# Editing an antibody against a phytoplasma DUF2963 protein

The starting design is an antibody Fv that sits across the strands and loops of a DUF2963 domain-containing protein from Candidatus Phytoplasma sp. AldY-WA1. All structures and binding effects here come from computation, and none has been measured.

The target sequence: MKFKKHTRKHGYKIIEEYNSNNQLIKQTTYYTDDKTIWYITEYNEHGKLIKETTYNFDGTINCIKEFNEDKKIIKKTCYYFNYKTI

The starting design: VH: EVQLQQSGPDLVKPGASVKISCKTSGYTFTNYVMHWVKQSHGKSLEWIGGIYPKKDATSYNQKFKDKATMTVDKSSSTGYMELRSLTSEDSAVYYCTRSPVNPSSLYAFDYWGQGTLVTVSS VL: DIQMTQTTSSLSASLGDRVTITCSASQGIDYMLNWYQQKPDGTVKLLIYYASKLHSGVPSRFSGSGSGTDYSLTISNLEPEDIATYYCQQYDSLVWTFGGGTKLEIK

Backbone model:
């Protein structure tokens, strides 16, 4: 990671992280409280989405999705039924 | 018994604003996310957004980000949605509903208000 | 956004019939699908959550099934109180979306 850029889009706080080639590798988007993470997207060195982590309103993890180069989900871990079924 | 009771119907002029209330009872208001849903005449349901009263955290459908503002009053267990710059396209029934804050065995809009009809005169 | 499609907008059936309402998503949603009933007076109730789980107080004649992109709601023994419009809803994507609804009529 080379640098972070703070931005705001549609009222949401966003932190963007770039590599040494000025390519976006990670974006963190917050709920409107500017404290609770809403979702995180991660990109490879070719600008392709490889991972998305979404969070519930209380800050706990909702789902983690991993993608192939065609933007198809290859792995998905959600903390719904599996998290609470024991 | 969980209840979400909405304010009565509104007839309003173009360009005006309207504020719809959703008074809740039968559950701990701050433990659930309140959501708002639009149903245009003869059309499907559209999620507008959700607000978590404990943190004042909101998430909006981007389609409604510049139209709707959600707020809560924790002391009265009441949520509000204000619609501004009204046009005929805003004429619809608006519902409040709730969901759990995070998944457990159920993650859905399990209880709904009765709906509030908003009519924007031409 | 994930598009939810209910291709049948209106359905007529007789009392006692088995009725199936379908819903398809523009991409896989991994059972993250709910079904709602809207009565003619506008009252909305949750029927089914997580594709197949029956909400408390919902009659056992209602059931849900499906996987991937294709889901269905079945009413095994149609009763007069089942006159309503039925909506599917996905919660896999960041913007939660509903199907267009299927209006169920008797006769």
């Amino acid at each position: 990671m080379k640098f972070k850029k703070h931005t705001r889009k549609h009222g949401y706080k966003i932190i963007e992280e770039y590599n040494s080639n000025n390519q976006l590798i990670k974006q963190t988007t917050y709920y409107t409280d500017d404290k609770t993470i809403w979702y995180i997207t991660e990109y490879n060195e070719h600008g392709k989405l490889i991972k998305e982590t979404t969070y519930n309103f209380d800050g706990t993890i909702n789902c983690i999705k991993e993608f192939n180069e065609d933007k198809k989900i290859i792995k998905k871990t959600c903390y719904y039924f599996n998290y609470k079924t024991i | 018994e969980v209840q979400l009771q909405q304010s009565g119907p509104d007839l309003v002029k173009p360009g005006a604003s309207v504020k719809i209330s959703c008074k809740t009872s039968g559950y701990t208001f701050t433990n659930y996310v309140m959501h708002w849903v639009k149903q245009s005449h003869g059309k499907s349901l559209e999620w507008i957004g959700g607000i978590y009263p404990k943190k004042d955290a909101t998430s909006y459908n981007q389609k409604f980000k510049d139209k709707a503002t959600m707020t809560v009053d924790k002391s009265s267990s009441t949520g509000y949605m204000e619609l501004r710059s009204l046009t005929s396209e805003d004429s619809a029934v608006y519902y409040c509903t709730r969901s759990p804050v995070n998944p457990s065995s159920l993650y859905a809009f399990d209880y709904w208000g009765q709906g509030t009809l908003v009519t924007v005169s031409s | 956004d994930i598009q939810m499609t209910q291709t049948t907008s209106s359905l007529s059936a007789s009392l006692g019939d088995r009725v199936t309402i379908t819903c398809s998503a523009s991409q896989g949603i991994d059972y993250m699908l709910n079904w709602y009933q809207q009565k003619p007076d506008g009252t909305v109730k949750l029927l089914i959550y997580y594709a197949s789980k029956l909400h408390s107080g919902v009659p056992s004649r209602f059931s849900g099934s499906g996987s991937g992109t294709d889901y269905s709601l079945t009413i095994s023994n149609l009763e007069p109180e089942d006159i309503a419009t039925y909506y599917c809803q996905q919660y896999d994507s960041l913007v939660w979306t509903f199907g267009g609804g299927t209006k169920l009529e008797i006769k």

Residues are numbered sequentially along each chain, not by an antibody convention. Heavy-chain V33, Y52, V101 and N102 gather around the target's N56–D58 loop, while heavy-chain residues 57–59 meet target Y31 and T32. Both chains touch target Y80, and light-chain D92 forms salt bridges with target K65 and K76. Each mutant is built on, and compared with, the best design so far: the incumbent.

## Heavy-chain Y52L

Can leucine stand in for this CDR-H2 tyrosine? Y52L is predicted to bind worse and is dropped. The tyrosine rests against target F57 and D58. Leucine may cover them less well than a broad ring, but the mutant has no reliable pose to confirm this.

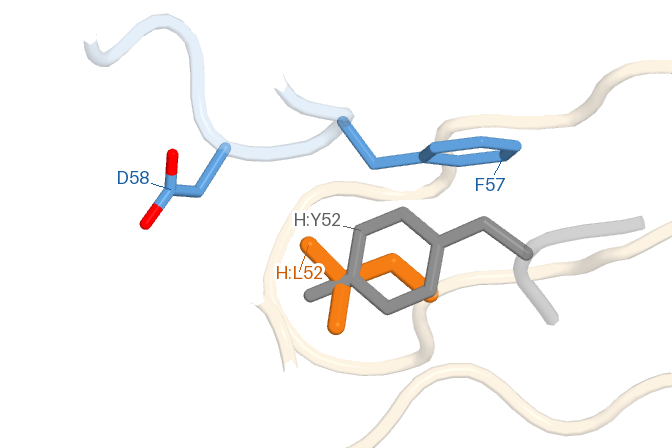
Heavy-chain Y52L beside target F57 and D58, with the old side chain gray, the new one orange and target residues blue. In every panel, a dashed line is a polar contact in that particular model; a bond that most other predictions lack is treated as absent in the text.

## Heavy-chain S99G and P103S

What do S99G and P103S do together in CDR-H3? The modelled interface improves, and this mutant becomes the incumbent. Position 99 has no consistent target contact either way. Serine 103 keeps proline's contact with target Y80 and adds hydrogen bonds to target N56 and the Y79 backbone. Heavy-chain V101 also gains backbone hydrogen bonds with target F57 and D58, and heavy-chain A57 reaches target D33. A new hydroxyl and a more flexible loop could both help, so neither edit gets sole credit.

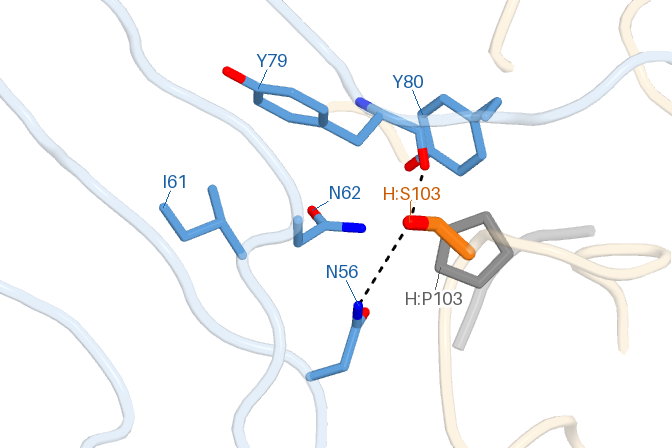
Heavy-chain P103S among target N56, N62, Y79 and Y80.

## Heavy-chain S105A

Does removing the hydroxyl at position 105 matter? S105A is expected to reduce affinity, so serine stays. Serine has no lasting contact with the target and alanine only grazes target Y80, which leaves the result unexplained.

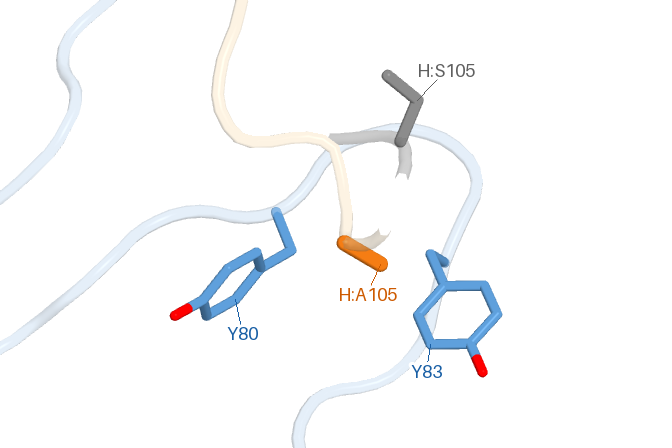
Heavy-chain S105A near target Y80 and Y83, with the old binder laid onto the new pose.

## Heavy-chain S103Y and light-chain D92G

What if heavy-chain 103 gains a ring while light-chain 92 loses its side chain? The pair is predicted to destabilize the complex and is set aside. Tyrosine 103 hydrogen-bonds to target N62 and, through its backbone, N56, but gives up serine's contacts with target Y79 and Y80. Glycine 92 keeps the backbone bond to target K65 but loses the salt bridge to K76. Either loss could be responsible.

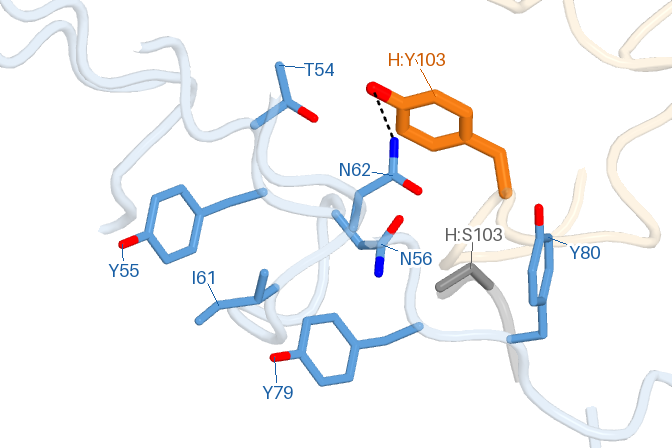
Heavy-chain S103Y among target N56, N62, Y79 and Y80.

## Heavy-chain T58V and N102S

How do T58V and N102S fare together? This mutant is expected to be a weaker binder, and the incumbent stands. Valine still lies against target T32 but lacks threonine's hydroxyl and keeps only part of the hydrogen bonding. The shorter serine 102 touches target N56 but no longer reaches D58. Elsewhere, heavy-chain S103 gains a bond to target N62, and heavy-chain S59 leaves target W38. Lost polar contacts at either edited site may explain the decline.

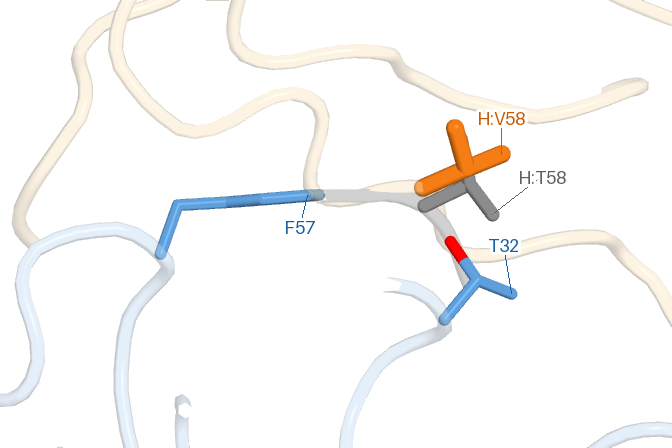
Heavy-chain T58V with target T32 and F57.

## Heavy-chain V33Y and light-chain S56T

What follows from enlarging heavy-chain V33 to tyrosine and light-chain S56 to threonine? The modelled interface deteriorates sharply, and neither edit is kept. V33 sits against target F57, whereas S56 has no regular contact. Crowding by the tyrosine is plausible, but the edits come together and the mutant cannot be placed with confidence.

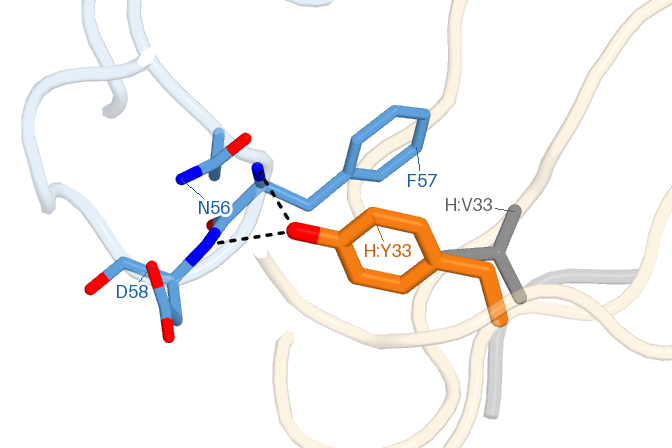
Heavy-chain V33Y beside target N56, F57 and D58.

## Heavy-chain S105G and light-chain D92S

What about smaller residues, glycine at heavy-chain 105 and serine at light-chain 92? The mutant is predicted to bind worse and is discarded. Aspartate's backbone bond to target K65 and salt bridge to K76 fade to glancing contacts, as might follow from removing its charge. Position 105 now brushes target F81, and heavy-chain S103 loses its bond to target N56. The two edits' effects cannot be separated.

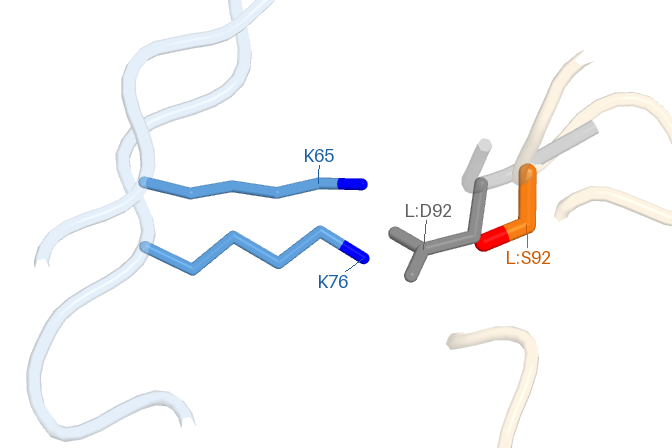
Light-chain D92S with target K65 and K76.

## Heavy-chain N102Q and Y107F

How does CDR-H3 take the conservative swaps N102Q and Y107F? They are expected to reduce affinity greatly and are not retained. In the incumbent, N102 lies against target N56 and hydrogen-bonds to D58, while Y107 meets target Y80. Glutamine's extra length or phenylalanine's missing hydroxyl could upset this fit, but the new pose is too uncertain to tell.

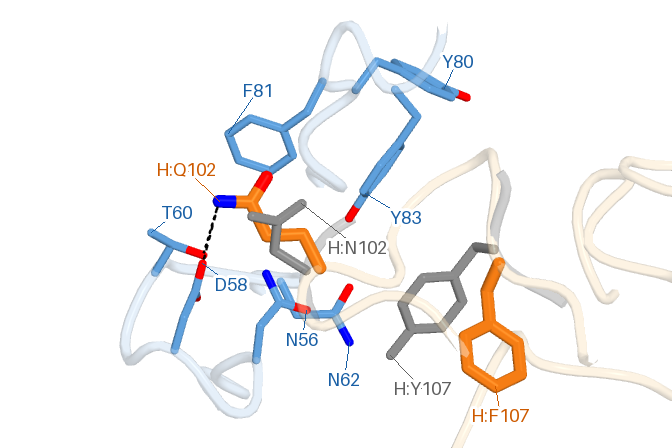
Heavy-chain N102Q and Y107F near target N56, D58, Y80 and F81.

## Heavy-chain D56G

What happens when this CDR-H2 aspartate becomes glycine? D56G is predicted to bind far better, making it the new incumbent. The contacts do not show why: both residues only skim target T32 and D33, and heavy-chain K65 even loses contact with target H10. Removing a negative charge near target D33 may ease repulsion, or glycine may suit the loop's turn.

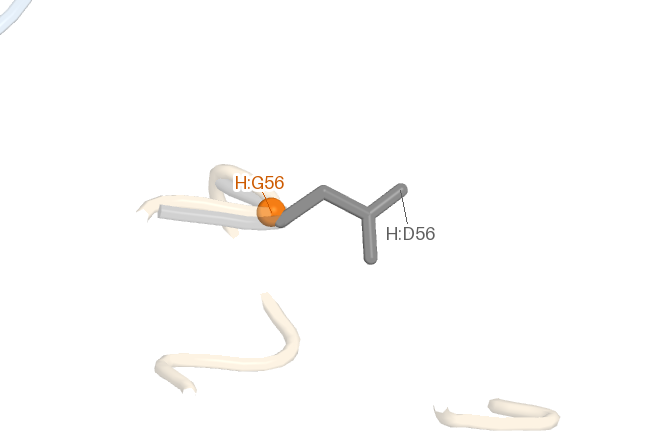
Heavy-chain D56G, with no target residue close enough to be drawn.

## Heavy-chain A57F and light-chain M32V

What comes of phenylalanine at heavy-chain 57 with valine at light-chain 32? Together they are predicted to destabilize the complex severely, so both are dropped. Phenylalanine adds target T36 and F57 to alanine's contacts with Y31 and D33. However, heavy-chain Y52 and K55 lose their hold on target D58, suggesting that the ring displaces its neighbors. Valine keeps methionine's contact with target Y80 but loses C78, which may also contribute.

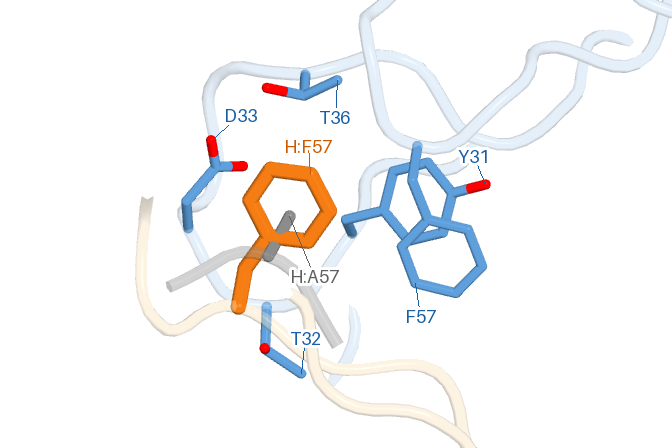
Heavy-chain A57F among target Y31, D33, T36 and F57.

## Heavy-chain N102G

Does position 102 need a side chain? N102G is expected to be a much weaker binder, so asparagine remains. No dependable pose emerges, but glycine has nothing to replace the side chain that fits against target N56 and D58 and hydrogen-bonds to the latter. This lone edit suggests that those contacts matter.

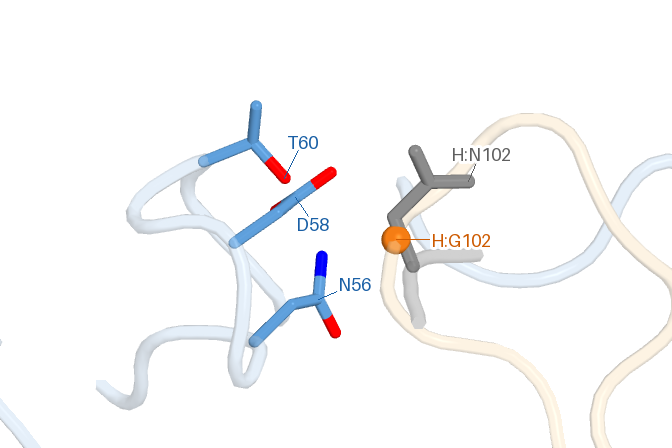
Heavy-chain N102G beside target N56, D58 and T60.

## Heavy-chain T58V and light-chain L94P

How does heavy-chain T58V behave alongside light-chain L94P? The modelled interface deteriorates badly, and the incumbent holds. Threonine hydrogen-bonds to target T32, and leucine leans on target W38 and Y39. Valine removes a hydroxyl and proline constrains the backbone, but without a trustworthy pose the cause stays open.

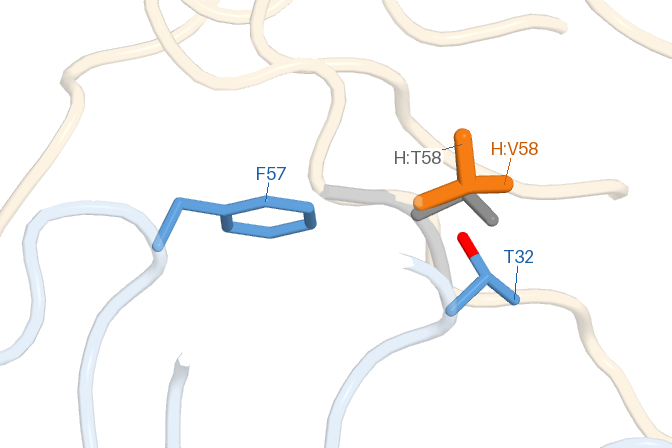
Heavy-chain T58V near target T32 and F57.

## Heavy-chain S104L

What does leucine bring to position 104? S104L is predicted to bind about as well as the incumbent, which stays. Serine's backbone bond to target N82 gives way to packing against target Y79, Y80 and N82 and a backbone bond with F81. Heavy-chain S103 also gains bonds to target N56 and N62. Here, more contacts bring no predicted advantage.

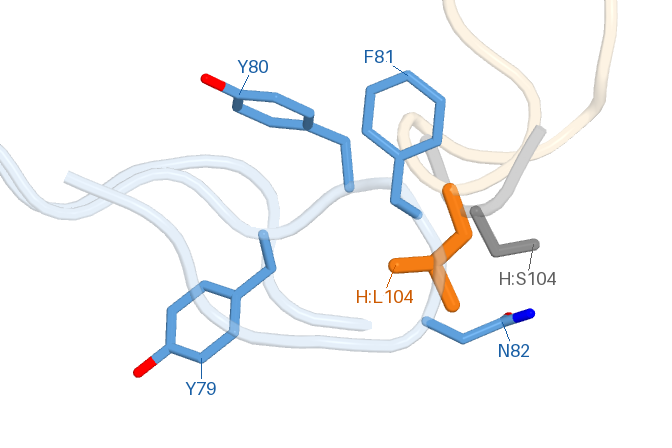
Heavy-chain S104L along target Y79, Y80, F81 and N82.

## Light-chain D92Y

Can tyrosine replace this CDR-L3 aspartate? D92Y is expected to reduce affinity steeply and is rejected. Aspartate pairs with target K65 and K76. The mutant's placement is uncertain, but a neutral ring cannot form those salt bridges and may also crowd the lysines.

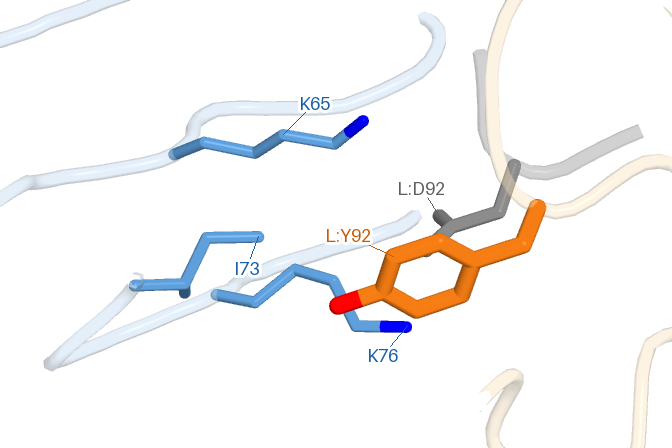
Light-chain D92Y with target K65, I73 and K76.

## Heavy-chain G56D and light-chain L94P

What if aspartate returns to heavy-chain 56 while light-chain 94 becomes proline? This mutant is predicted to bind far worse and is not kept. Position 56 still only skims target T32 and D33, though the edit undoes an earlier large gain. Proline loses leucine's contacts with target W38 and Y39. Light-chain M32, Y91 and K53 also come away from target C78, Y80 and F81, respectively. Both edits may contribute.

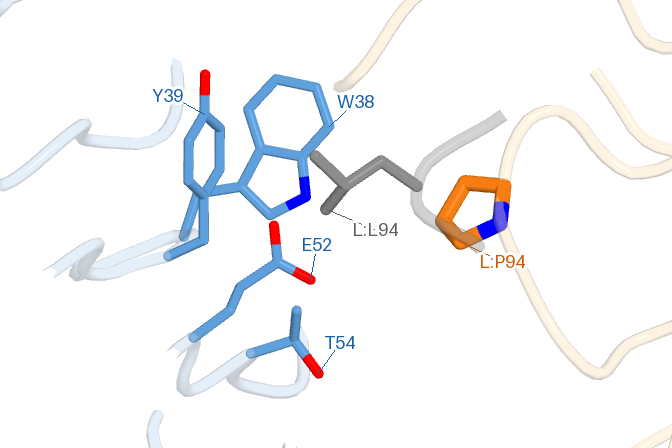
Light-chain L94P near target W38, Y39, E52 and T54.

## The design with heavy-chain D56G, S99G and P103S

The best design overall carries these three edits and is expected to be a far stronger binder than the start, with moderate confidence in its modelled interface.

Its sequence: VH: EVQLQQSGPDLVKPGASVKISCKTSGYTFTNYVMHWVKQSHGKSLEWIGGIYPKKGATSYNQKFKDKATMTVDKSSSTGYMELRSLTSEDSAVYYCTRGPVNSSSLYAFDYWGQGTLVTVSS VL: DIQMTQTTSSLSASLGDRVTITCSASQGIDYMLNWYQQKPDGTVKLLIYYASKLHSGVPSRFSGSGSGTDYSLTISNLEPEDIATYYCQQYDSLVWTFGGGTKLEIK

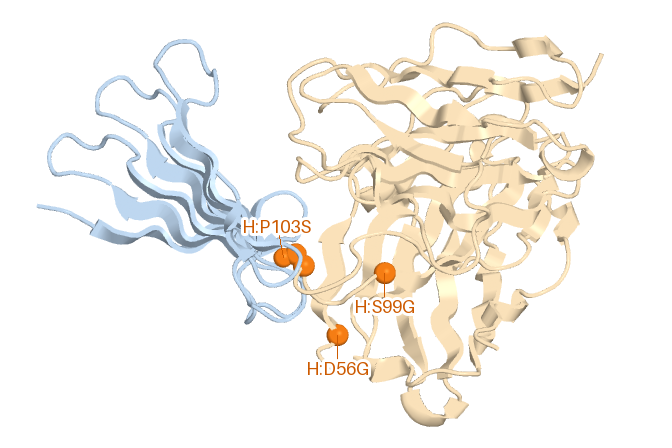
The whole final complex, with the target pale blue, the binder pale orange and side chains that differ from the start as orange spheres.

## What this target wants from a binder

The predictions favor a close fit around the target's N56–D58 loop, with an aromatic ring at heavy-chain 52 and asparagine at 102. They also favor aspartate at light-chain 92, facing target K65 and K76, and glycine over aspartate at heavy-chain 56. Single edits support each choice, as well as serine over alanine at heavy-chain 105.

Paired edits point more tentatively to heavy-chain G99 with a small, hydrogen-bonding S103, a hydroxyl at 58 for target T32, and compact residues at 33 and 57. They likewise favor hydrophobic light-chain M32 against target C78 and Y80, and light-chain L94 against target W38 and Y39.

The models argue against stripping polar partners, adding bulky rings at snug positions and putting proline at light-chain 94. Extra contacts alone are a poor guide to predicted affinity.